The binding site on this bacterial quercetin dioxygenase-like cupin family protein posed a mixed chemical problem. It was made mostly of loops, where charged glutamates and lysines lay beside greasy methionines and a tryptophan, and where exposed backbone offered hydrogen bonds. A binder had to cover the nonpolar groups without leaving the polar ones short of partners.

Target sequence: MPILKNKDMKKIELNMEGIKNAVKQTAISPAQGWDGHVMRIFTLGKEGYTPKHEHSWPHINYIIKGEGTLFIDGEERPVEAGDTAFVPGGEMHQFRNTGNEDFSFICIVPEEGDK

Starting binder, a nanobody of 121 residues: QWQLVESGGGLVQAGGSLRLSCTASGFTVSEASMGWYRQTAGNEREWVAFIIRSGSRAFADSVEGRFTISRDNAKNTVYLQMNSLKPEDTAVYYCAASREGFGGKRAEIYWGQGTPVTVSS

This is the structural model for those sequences.
């Protein structure tokens, strides 16, 4: 299964404390034969944000569209489409949509990070 | 039957620290979302922090950098370490647990009886 179509990536609205207007899609994962990691796509709607949180595993992000901020190292840092980010394990961080359109990014984590 | 028992509350001066404990029975803390809320008189409970099954920890803006949350699976206990306490942190602190996570409209949340914390100036 070399291609996973967008319509087959189920959209899950995230409803947790500290999250606003966020949708998650699981993309390529061990289910397609890529062991050890999970690729997720997050879309933050207007004024949306992920939780301000920390975890032991690192992750890699690529900004697909829109503009926002990444809180990391104690500072809000601007990010926009085409940017990449590395969040080390243990680092407090949060993504926030600061634009008028959807802010969407890839998040690649180790399998333990997608539970 | 899920039960939560908090302890560790008390009176402390501003700038001080307290560690709250929440011991669970009827389930394993690593298999649930665990969290802390607090409540002042006349107000609704305010979310403080949670730790989910994966070990990810999230915090409200008002406590980030000052509070930490952890769990000890061997003791089936969750801790809230509160440092650099301010008078504004005065509240009754409640341990909370959910199978489905917090914040959802359908989430069933189990509560402890609360442990009062007073931070004097």
């Amino acid at each position: 299964m070399p291609i996973l179509k967008n319509k087959d990536m189920k959209k899950i609205e995230l409803n947790m404390e500290g999250i606003k207007n966020a949708v998650k899609q699981t993309a390529i994962s061990p289910a397609q034969g890529w062991d050890g990691h999970v690729m997720r796509i997050f879309t933050l709607g207007k004024e949306g944000y992920t939780p301000k949180h920390e975890h032991s595993w690192p992750h890699i992000n690529y900004i697909i569209k829109g503009e926002g901020t990444l809180f990391i190292d104690g500072e809000e840092r601007p990010v926009e489409a085409g940017d990449t980010a590395f969040v080390p394990g243990g680092e407090m961080h949060q993504f926030r949509n600061t634009g008028n359109e959807d802010f969407s990014f890839i998040c690649i984590v180790p399998e333990e990070g997608d539970k | 039957q899920w039960q939560l028992v908090e302890s560790g509350g008390g009176l402390v001066q501003a700038g001080g620290s307290l560690r709250l404990s929440c011991t669970a029975s009827g389930f394993t803390v690593s298999e649930a979302s665990m969290g802390w809320y607090r409540q002042t008189a006349g107000n609704e409970r305010e979310w403080v922090a949670f730790i989910i099954r994966s070990g990810s920890r999230a915090f409200a803006d008002s406590v980030e950098g000052r509070f930490t949350i952890s769990r000890d699976n061997a003791k089936n206990t969750v801790y809230l370490q509160m440092n650099s306490l301010k008078p504004e942190d005065t509240a009754v602190y409640y341990c909370a647990a959910s199978r489905e996570g917090f914040g959802g409209k359908r989430a069933e949340i189990y509560w402890g009886q609360g442990t009062p914390v007073t931070v004097s100036s």

Every structure here was modeled, and every binding outcome was predicted from those models rather than measured. Numbering runs sequentially along each chain and follows no antibody scheme.

At the start, the nanobody's second binding loop, CDR2, lay along target K52 to E54, pairing backbone with backbone. Its third loop, CDR3, reached target N15. From the framework, binder Y37 and W47 met target E17, while binder D61 formed a salt bridge with target K52. This design was the first running best, and each round's mutations were kept only if they improved the prediction.

## Round 1: CDR2

Computationally, the binder carrying S56→M, R57→N and F59→R bound far less favorably than the running best. Binder S56 had hydrogen-bonded to target H53, while binder R57 and F59 had made backbone hydrogen bonds with target E54 and K52. The variant could not be placed reliably, so its contacts were unknown, but changing three neighbors may have unsettled that pairing.

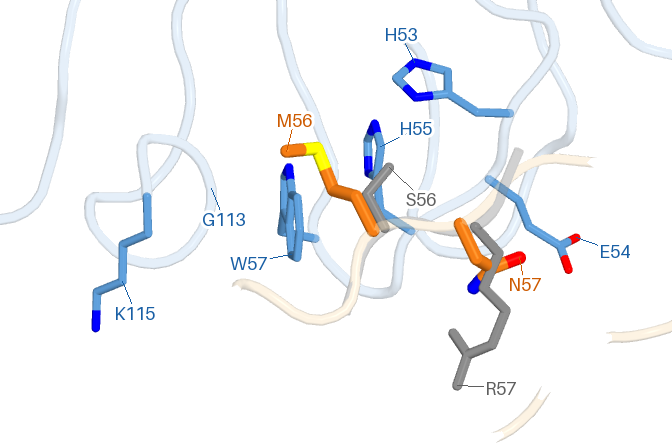
S56→M and R57→N overlaid on the earlier pose, with old side chains gray, new ones orange, and target residues including H53, E54 and W57 blue. Dashes in these pictures mark polar contacts in a single prediction; a bond that most other predictions lack is treated as absent in the text.

## Round 2: CDR2 and CDR3

R57→T, F59→Y and F102→Y: a much worse binder, by prediction. Binder F59 had rested against target M92, and binder F102 had only grazed target N15, M16 and E17. No trustworthy pose emerged. Each tyrosine added just a hydroxyl, making the lost arginine the largest chemical change and a reasonable suspect.

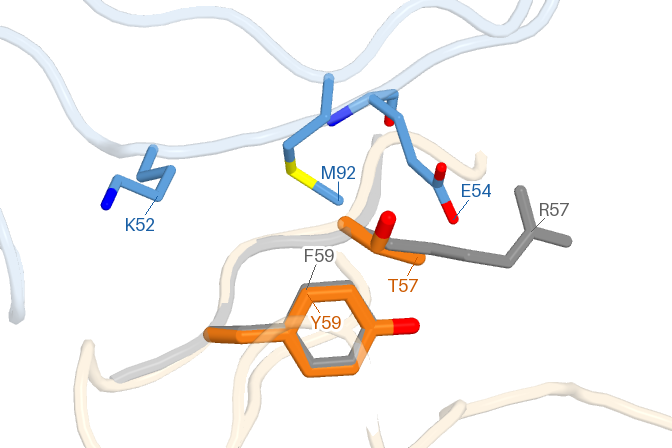
R57→T and F59→Y overlaid on the earlier pose near target K52, E54 and M92.

## Round 3: positions 57 and 104

Model output for R57→A with G104→N showed severely impaired binding. Both original residues had made backbone hydrogen bonds, to target E54 and N15 respectively, and the new arrangement was uncertain. Such bonds do not use the side chain directly, but side chains influence which shapes a loop can adopt.

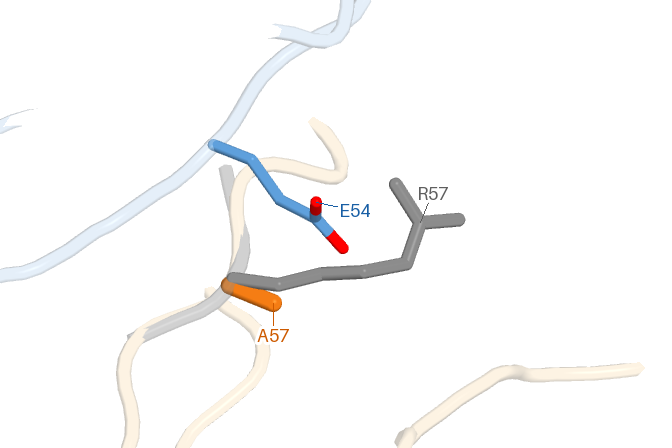
R57→A overlaid on the earlier pose beside target E54.

## Round 4: CDR2 and CDR3

Introducing S56→D, F59→R and G104→A lowered the predicted affinity. Binder S56 and F59 had lain against target W57 and M92, and binder G104 had bonded to target N15. Placing charges beside those nonpolar side chains may have been costly, although no dependable pose supported that inference.

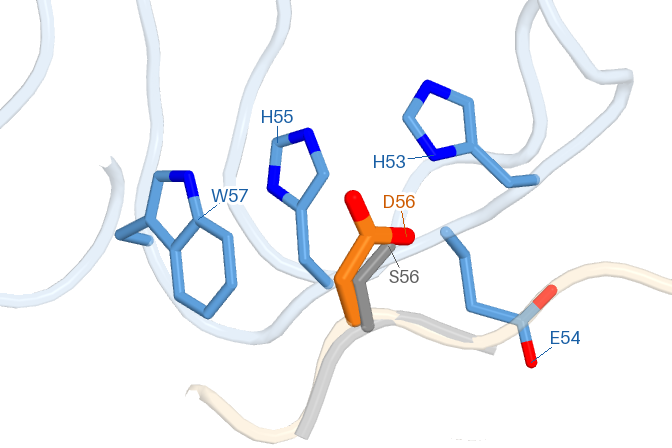
S56→D with target H53, E54, H55 and W57.

## Round 5: positions 58 and 59

Following A58→S and F59→Y, the binder was expected to bind about as tightly as the running best, which stayed in place. Serine, like alanine, only brushed target P51, K52 and H53, adding a faint contact with M16. Tyrosine preserved the backbone bond to target K52 and the packing against M92, suggesting that either ring could do this job.

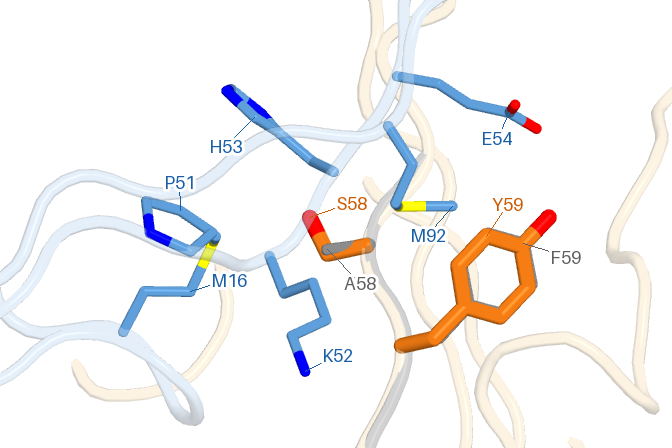
A58→S and F59→Y with target M16, P51, K52, H53 and M92.

## Round 6: CDR2

When I52→F, R57→T and F59→Y were applied, predicted binding went down. Binder I52 had scarcely reached target M16, and the model was too uncertain to show whether phenylalanine reached further. Since Y59 had been tolerated in round 5, suspicion fell on the other two mutations.

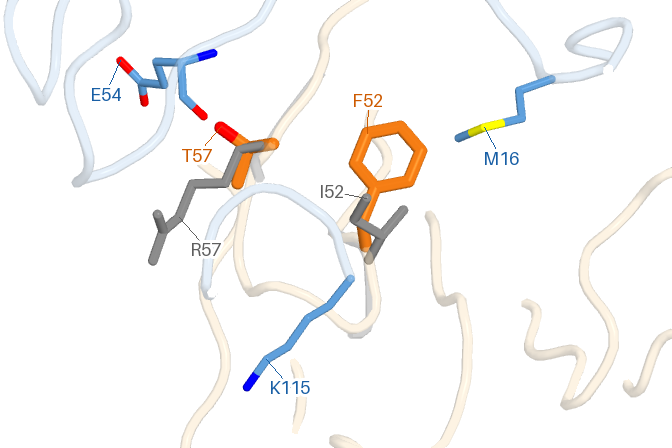
I52→F and R57→T overlaid on the earlier pose near target M16, E54 and K115.

## Round 7: positions 56 and 57

In the computation, the binder carrying S56→Y and R57→Q bound much less favorably than the running best. The small serine had bonded to target H53 while tucked against target W57. Tyrosine carries its hydroxyl much further out and might not reproduce that fit, but without a reliable pose, and with R57 also changed, the cause remained open.

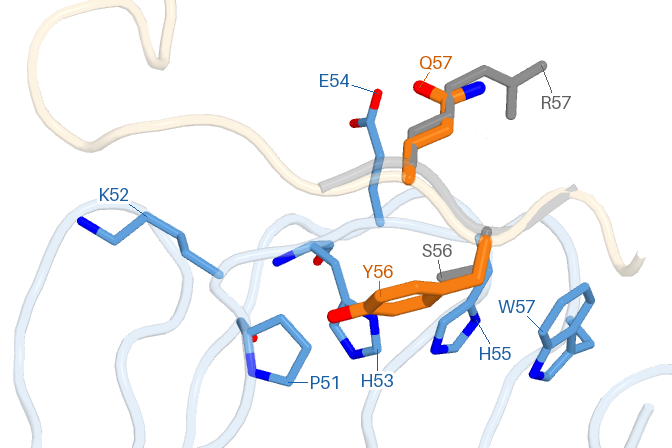
S56→Y and R57→Q overlaid on the earlier pose near target H53, E54 and W57.

## Round 8: CDR2 and CDR3

I52→F, R57→T and F102→Y: a worse predicted binder. Of the original residues, only R57 had held a firm contact, with target E54, and the variant had no settled placement. As in round 6, which also included I52→F, the decline was milder than in round 2. The contacts did not explain why.

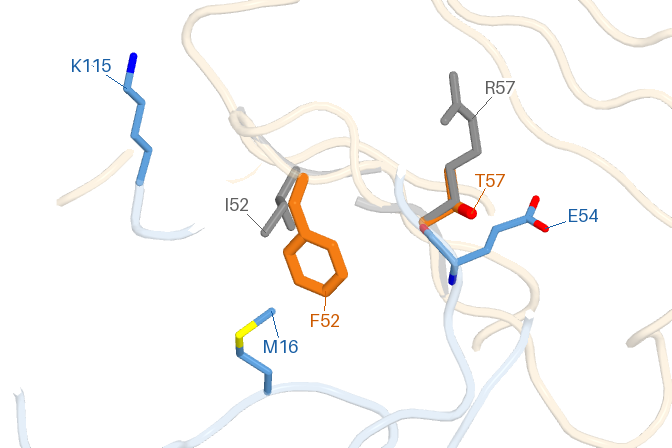
I52→F and R57→T superimposed on the earlier pose with target M16, E54 and K115.

## Round 9: CDR2 and CDR3

For S54→Y, F59→Y and G103→N, the model reported greatly impaired binding. Binder S54 had sat against target W57, and binder G103 had skimmed target N15 to E17. The new contacts could not be assigned. Extra bulk at 54 or the loss of glycine's flexibility at 103 could have been responsible.

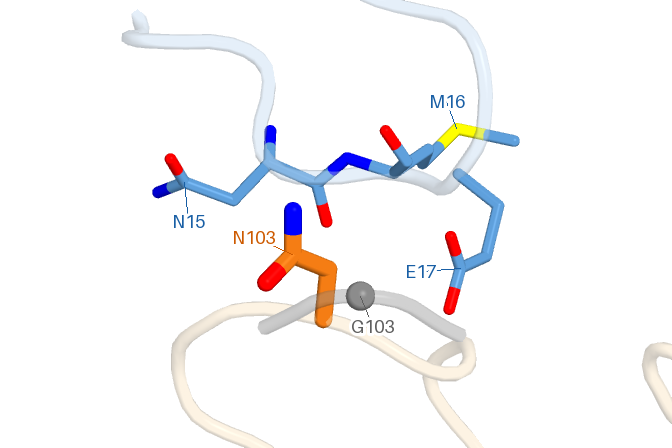
G103→N overlaid on the earlier pose near target N15, M16 and E17.

## Round 10: CDR2 and CDR3

Introducing S56→R, R57→A and G103→H sharply lowered the computed affinity. The residues bonded to target H53 and E54 were both replaced, along with a lightly touching glycine, and no convincing pose remained. In this combination, an arginine at 56 apparently could not stand in for the one removed next door.

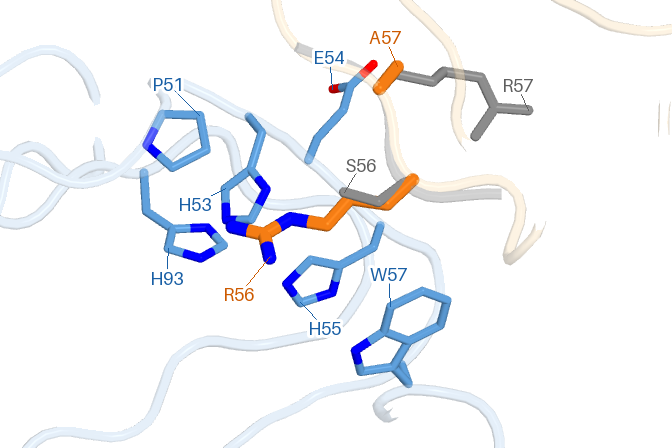
S56→R and R57→A overlaid on the earlier pose near target H53, E54, H55 and W57.

## Round 11: CDR2 and CDR3

Following R57→K, F59→W and G104→S, the binder was predicted to hold the target far less tightly. All three positions had made backbone bonds, to target E54, K52 and N15, and the fate of those bonds was unclear. Lysine kept the charge and tryptophan the aromatic character, a reminder that conservative-looking mutations can still be costly in combination.

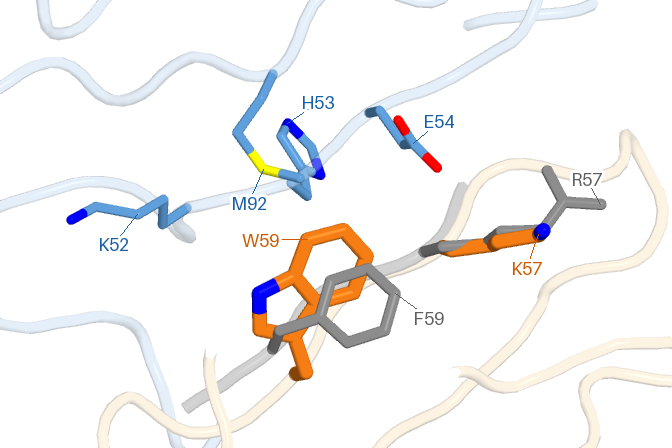
R57→K and F59→W with target K52, H53, E54 and M92.

## Round 12: CDR2 and CDR3

With S54→Y, R57→S and F102→Y applied, modeled binding fell steeply. Binder S54 and R57 had engaged target W57 and E54, whereas binder F102 had been peripheral. The variant's position was unresolved. It shared S54→Y with round 9, but neither round isolated that mutation.

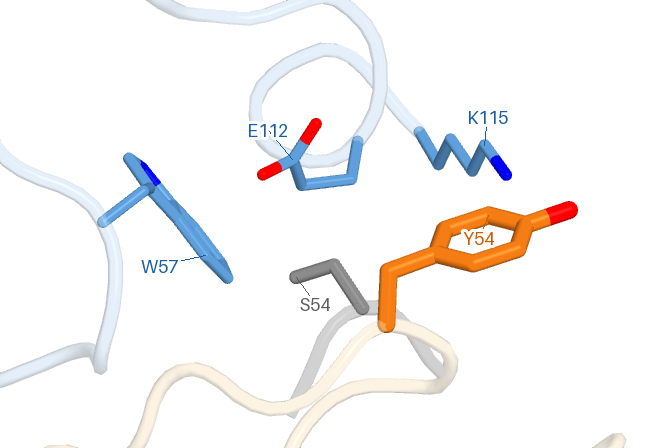
S54→Y overlaid on the earlier pose near target W57, E112 and K115.

## Round 13: CDR2

Computationally, the binder carrying S56→K, A58→V and F59→H compared very unfavorably with the running best. The mutations removed the serine bonded to target H53 and put a more polar ring where phenylalanine had met target M92. No reliable pose resulted, so retaining binder R57 was evidently insufficient when its neighbors changed.

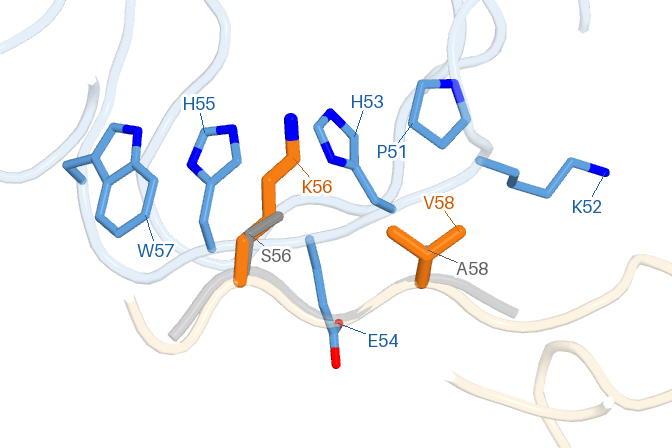
S56→K and A58→V overlaid on the earlier pose near target P51, K52, H53 and W57.

## Round 14: positions 56 and 57

S56→G and R57→T: a far worse binder in the model. The former bonds to target H53 and E54 could no longer be traced with confidence. Both replacements were smaller, so lost interactions or altered backbone preferences seemed likelier causes than crowding. The starting design remained the running best.

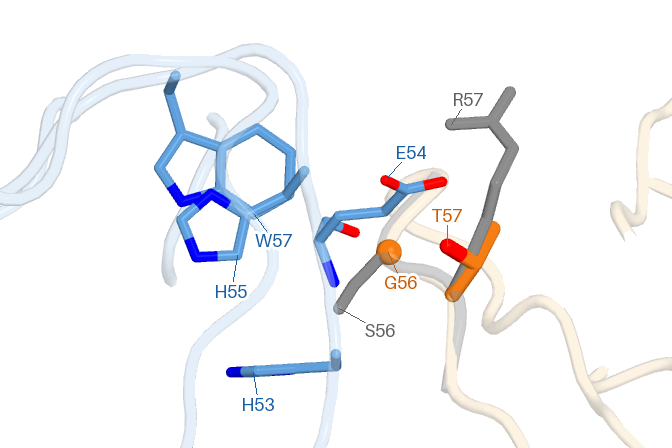
S56→G and R57→T overlaid on the earlier pose near target H53, E54 and W57.

## Round 15: positions 102 and 104

Model output for F102→M with G104→E showed greatly improved binding, and this variant became the running best. Where phenylalanine had only grazed the surface, binder M102 settled against target L14, M16, I19 and P51. A flexible, unbranched side chain plausibly fitted this hydrophobic patch well.

Binder E104 gave up glycine's backbone bond to target N15, keeping only a slight contact, while binder A58 gained packing against target H53. CDR3 may have exchanged a hydrogen bond for better nonpolar burial, though neither mutation could be credited alone.

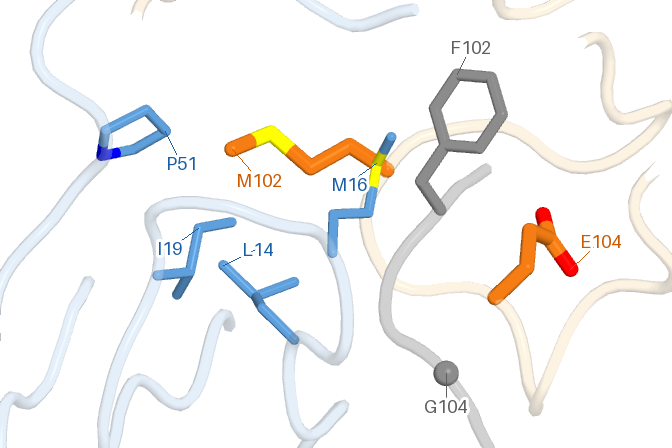
F102→M and G104→E, with the old binder overlaid on the new pose, near target L14, M16, I19 and P51.

## Round 16: all three CDRs

Introducing A32→R, R57→T and M102→Y greatly reduced the predicted affinity, and the mutations were dropped. Binder A32, in CDR1, had made no steady contact. Binder R57, however, had engaged target E54 in the running best through packing and a salt bridge as well as its backbone. Threonine could not supply that charge, a plausible contributor, although the variant yielded no dependable pose.

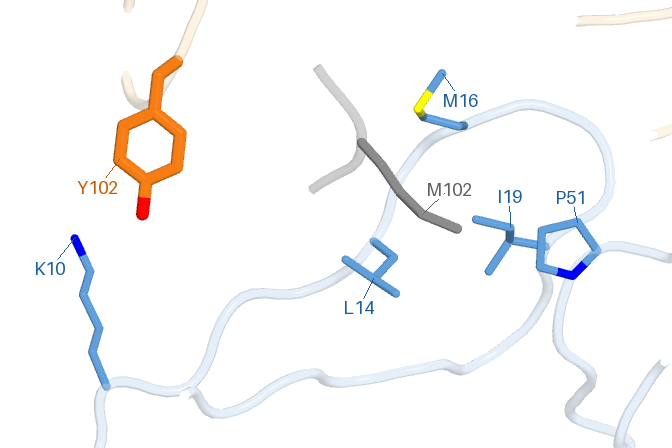
M102→Y overlaid on the earlier pose near target L14, M16, I19 and P51.

## Round 17: positions 59 and 102

After F59→Y and M102→Y, the binder was expected to bind about as tightly as the running best, and neither mutation was kept. Binder Y59 again preserved the contacts with target K52 and M92. Binder Y102 covered target M16, I19 and P51, though no longer L14. The patch therefore seemed to accept a ring too, which pointed away from Y102 as the main problem in round 16.

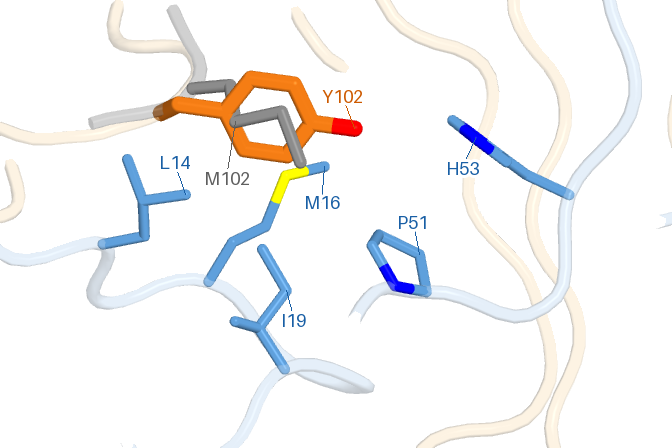
M102→Y with target L14, M16, I19, P51 and H53.

## Round 18: CDR2 and CDR3

When A58→W, G101→N and R106→G were applied, predicted binding went up, giving a new running best. Alanine had packed only against target H53, whereas binder W58 spread across target M16, I19, P51 and H53. Its broad ring probably buried surface that a methyl group could not reach. Binder N101 pressed against target M16, which glycine had merely skimmed, and position 106 made no steady contact before or after.

Elsewhere, binder F50 and M102 lost their packing against target M16, M102 gained a backbone bond to target E17, and binder F59 gained contact with target E54. The benefit belonged to the three mutations together.

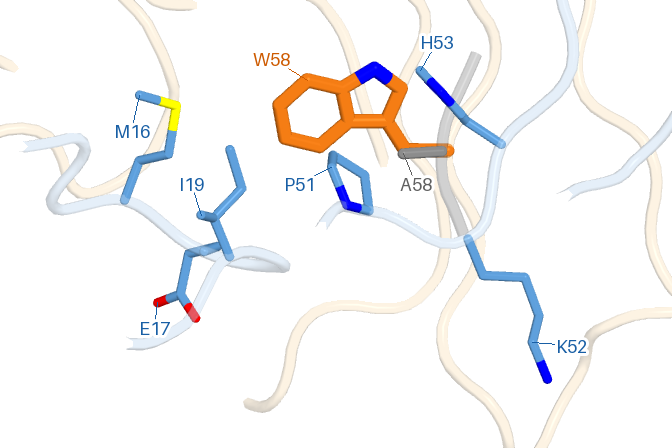
A58→W with target M16, I19, P51 and H53.

## Round 19: positions 54 and 57

Computationally, the binder carrying S54→E and R57→W bound far less favorably than the running best and was set aside. The new glutamate still touched target W57 and also reached target G113 and K115. The new tryptophan kept the backbone bond and packing with target E54 and added target M92, but lost the salt bridge.

Although other packing appeared nearby, binder F59 lost its backbone bond to target K52 and its contact with target E54, and binder Y37 lost its packing against target E17. The added contacts apparently could not repay those losses.

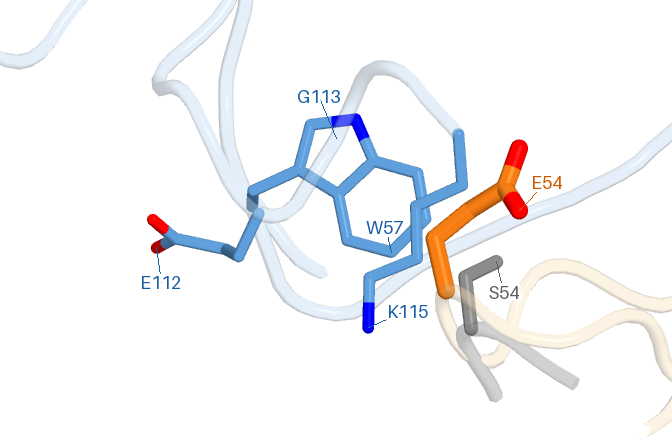
Binder S54→E with target W57, E112, G113 and K115.

## What the predictions favored

The best design overall came from round 18. It carried A58→W, G101→N, F102→M, G104→E and R106→G, had a confidently modeled interface, and was predicted to bind far better than the start.

Final sequence: QWQLVESGGGLVQAGGSLRLSCTASGFTVSEASMGWYRQTAGNEREWVAFIIRSGSRWFADSVEGRFTISRDNAKNTVYLQMNSLKPEDTAVYYCAASRENMGEKGAEIYWGQGTPVTVSS

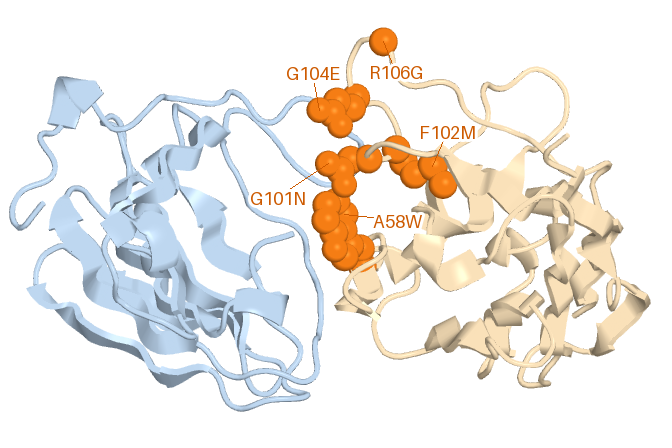
The whole final complex, with the target pale blue, the binder pale orange, and side chains that differ from the start as orange spheres.

The predictions favored a binder anchored by CDR2, with backbone bonds from positions 57 and 59 to target E54 and K52. The preferred side chains were small serines at 54 and 56 beside target W57, arginine at 57 to pair with target E54, and phenylalanine or tyrosine at 59 against target M92. Around this core, binder Y37, W47 and F50 contacted target E17, binder D61 paired with target K52 and R96, and binder E64 lay against target K52, F71 and M92, though none of these supports was varied.

Predicted gains came with better coverage of the hydrophobic patch around target M16, I19 and P51. Methionine at 102 reached it in the company of E104, with tyrosine a comparable alternative, and tryptophan at 58 later covered it in the company of N101 and G106. The predictions disfavored every combination that replaced binder S54, S56 or R57, or put arginine, histidine or tryptophan at 59, although none of these mutations was tested alone. Overall, they favored adding nonpolar contact at the patch while leaving the backbone pairing and salt bridges beside it intact.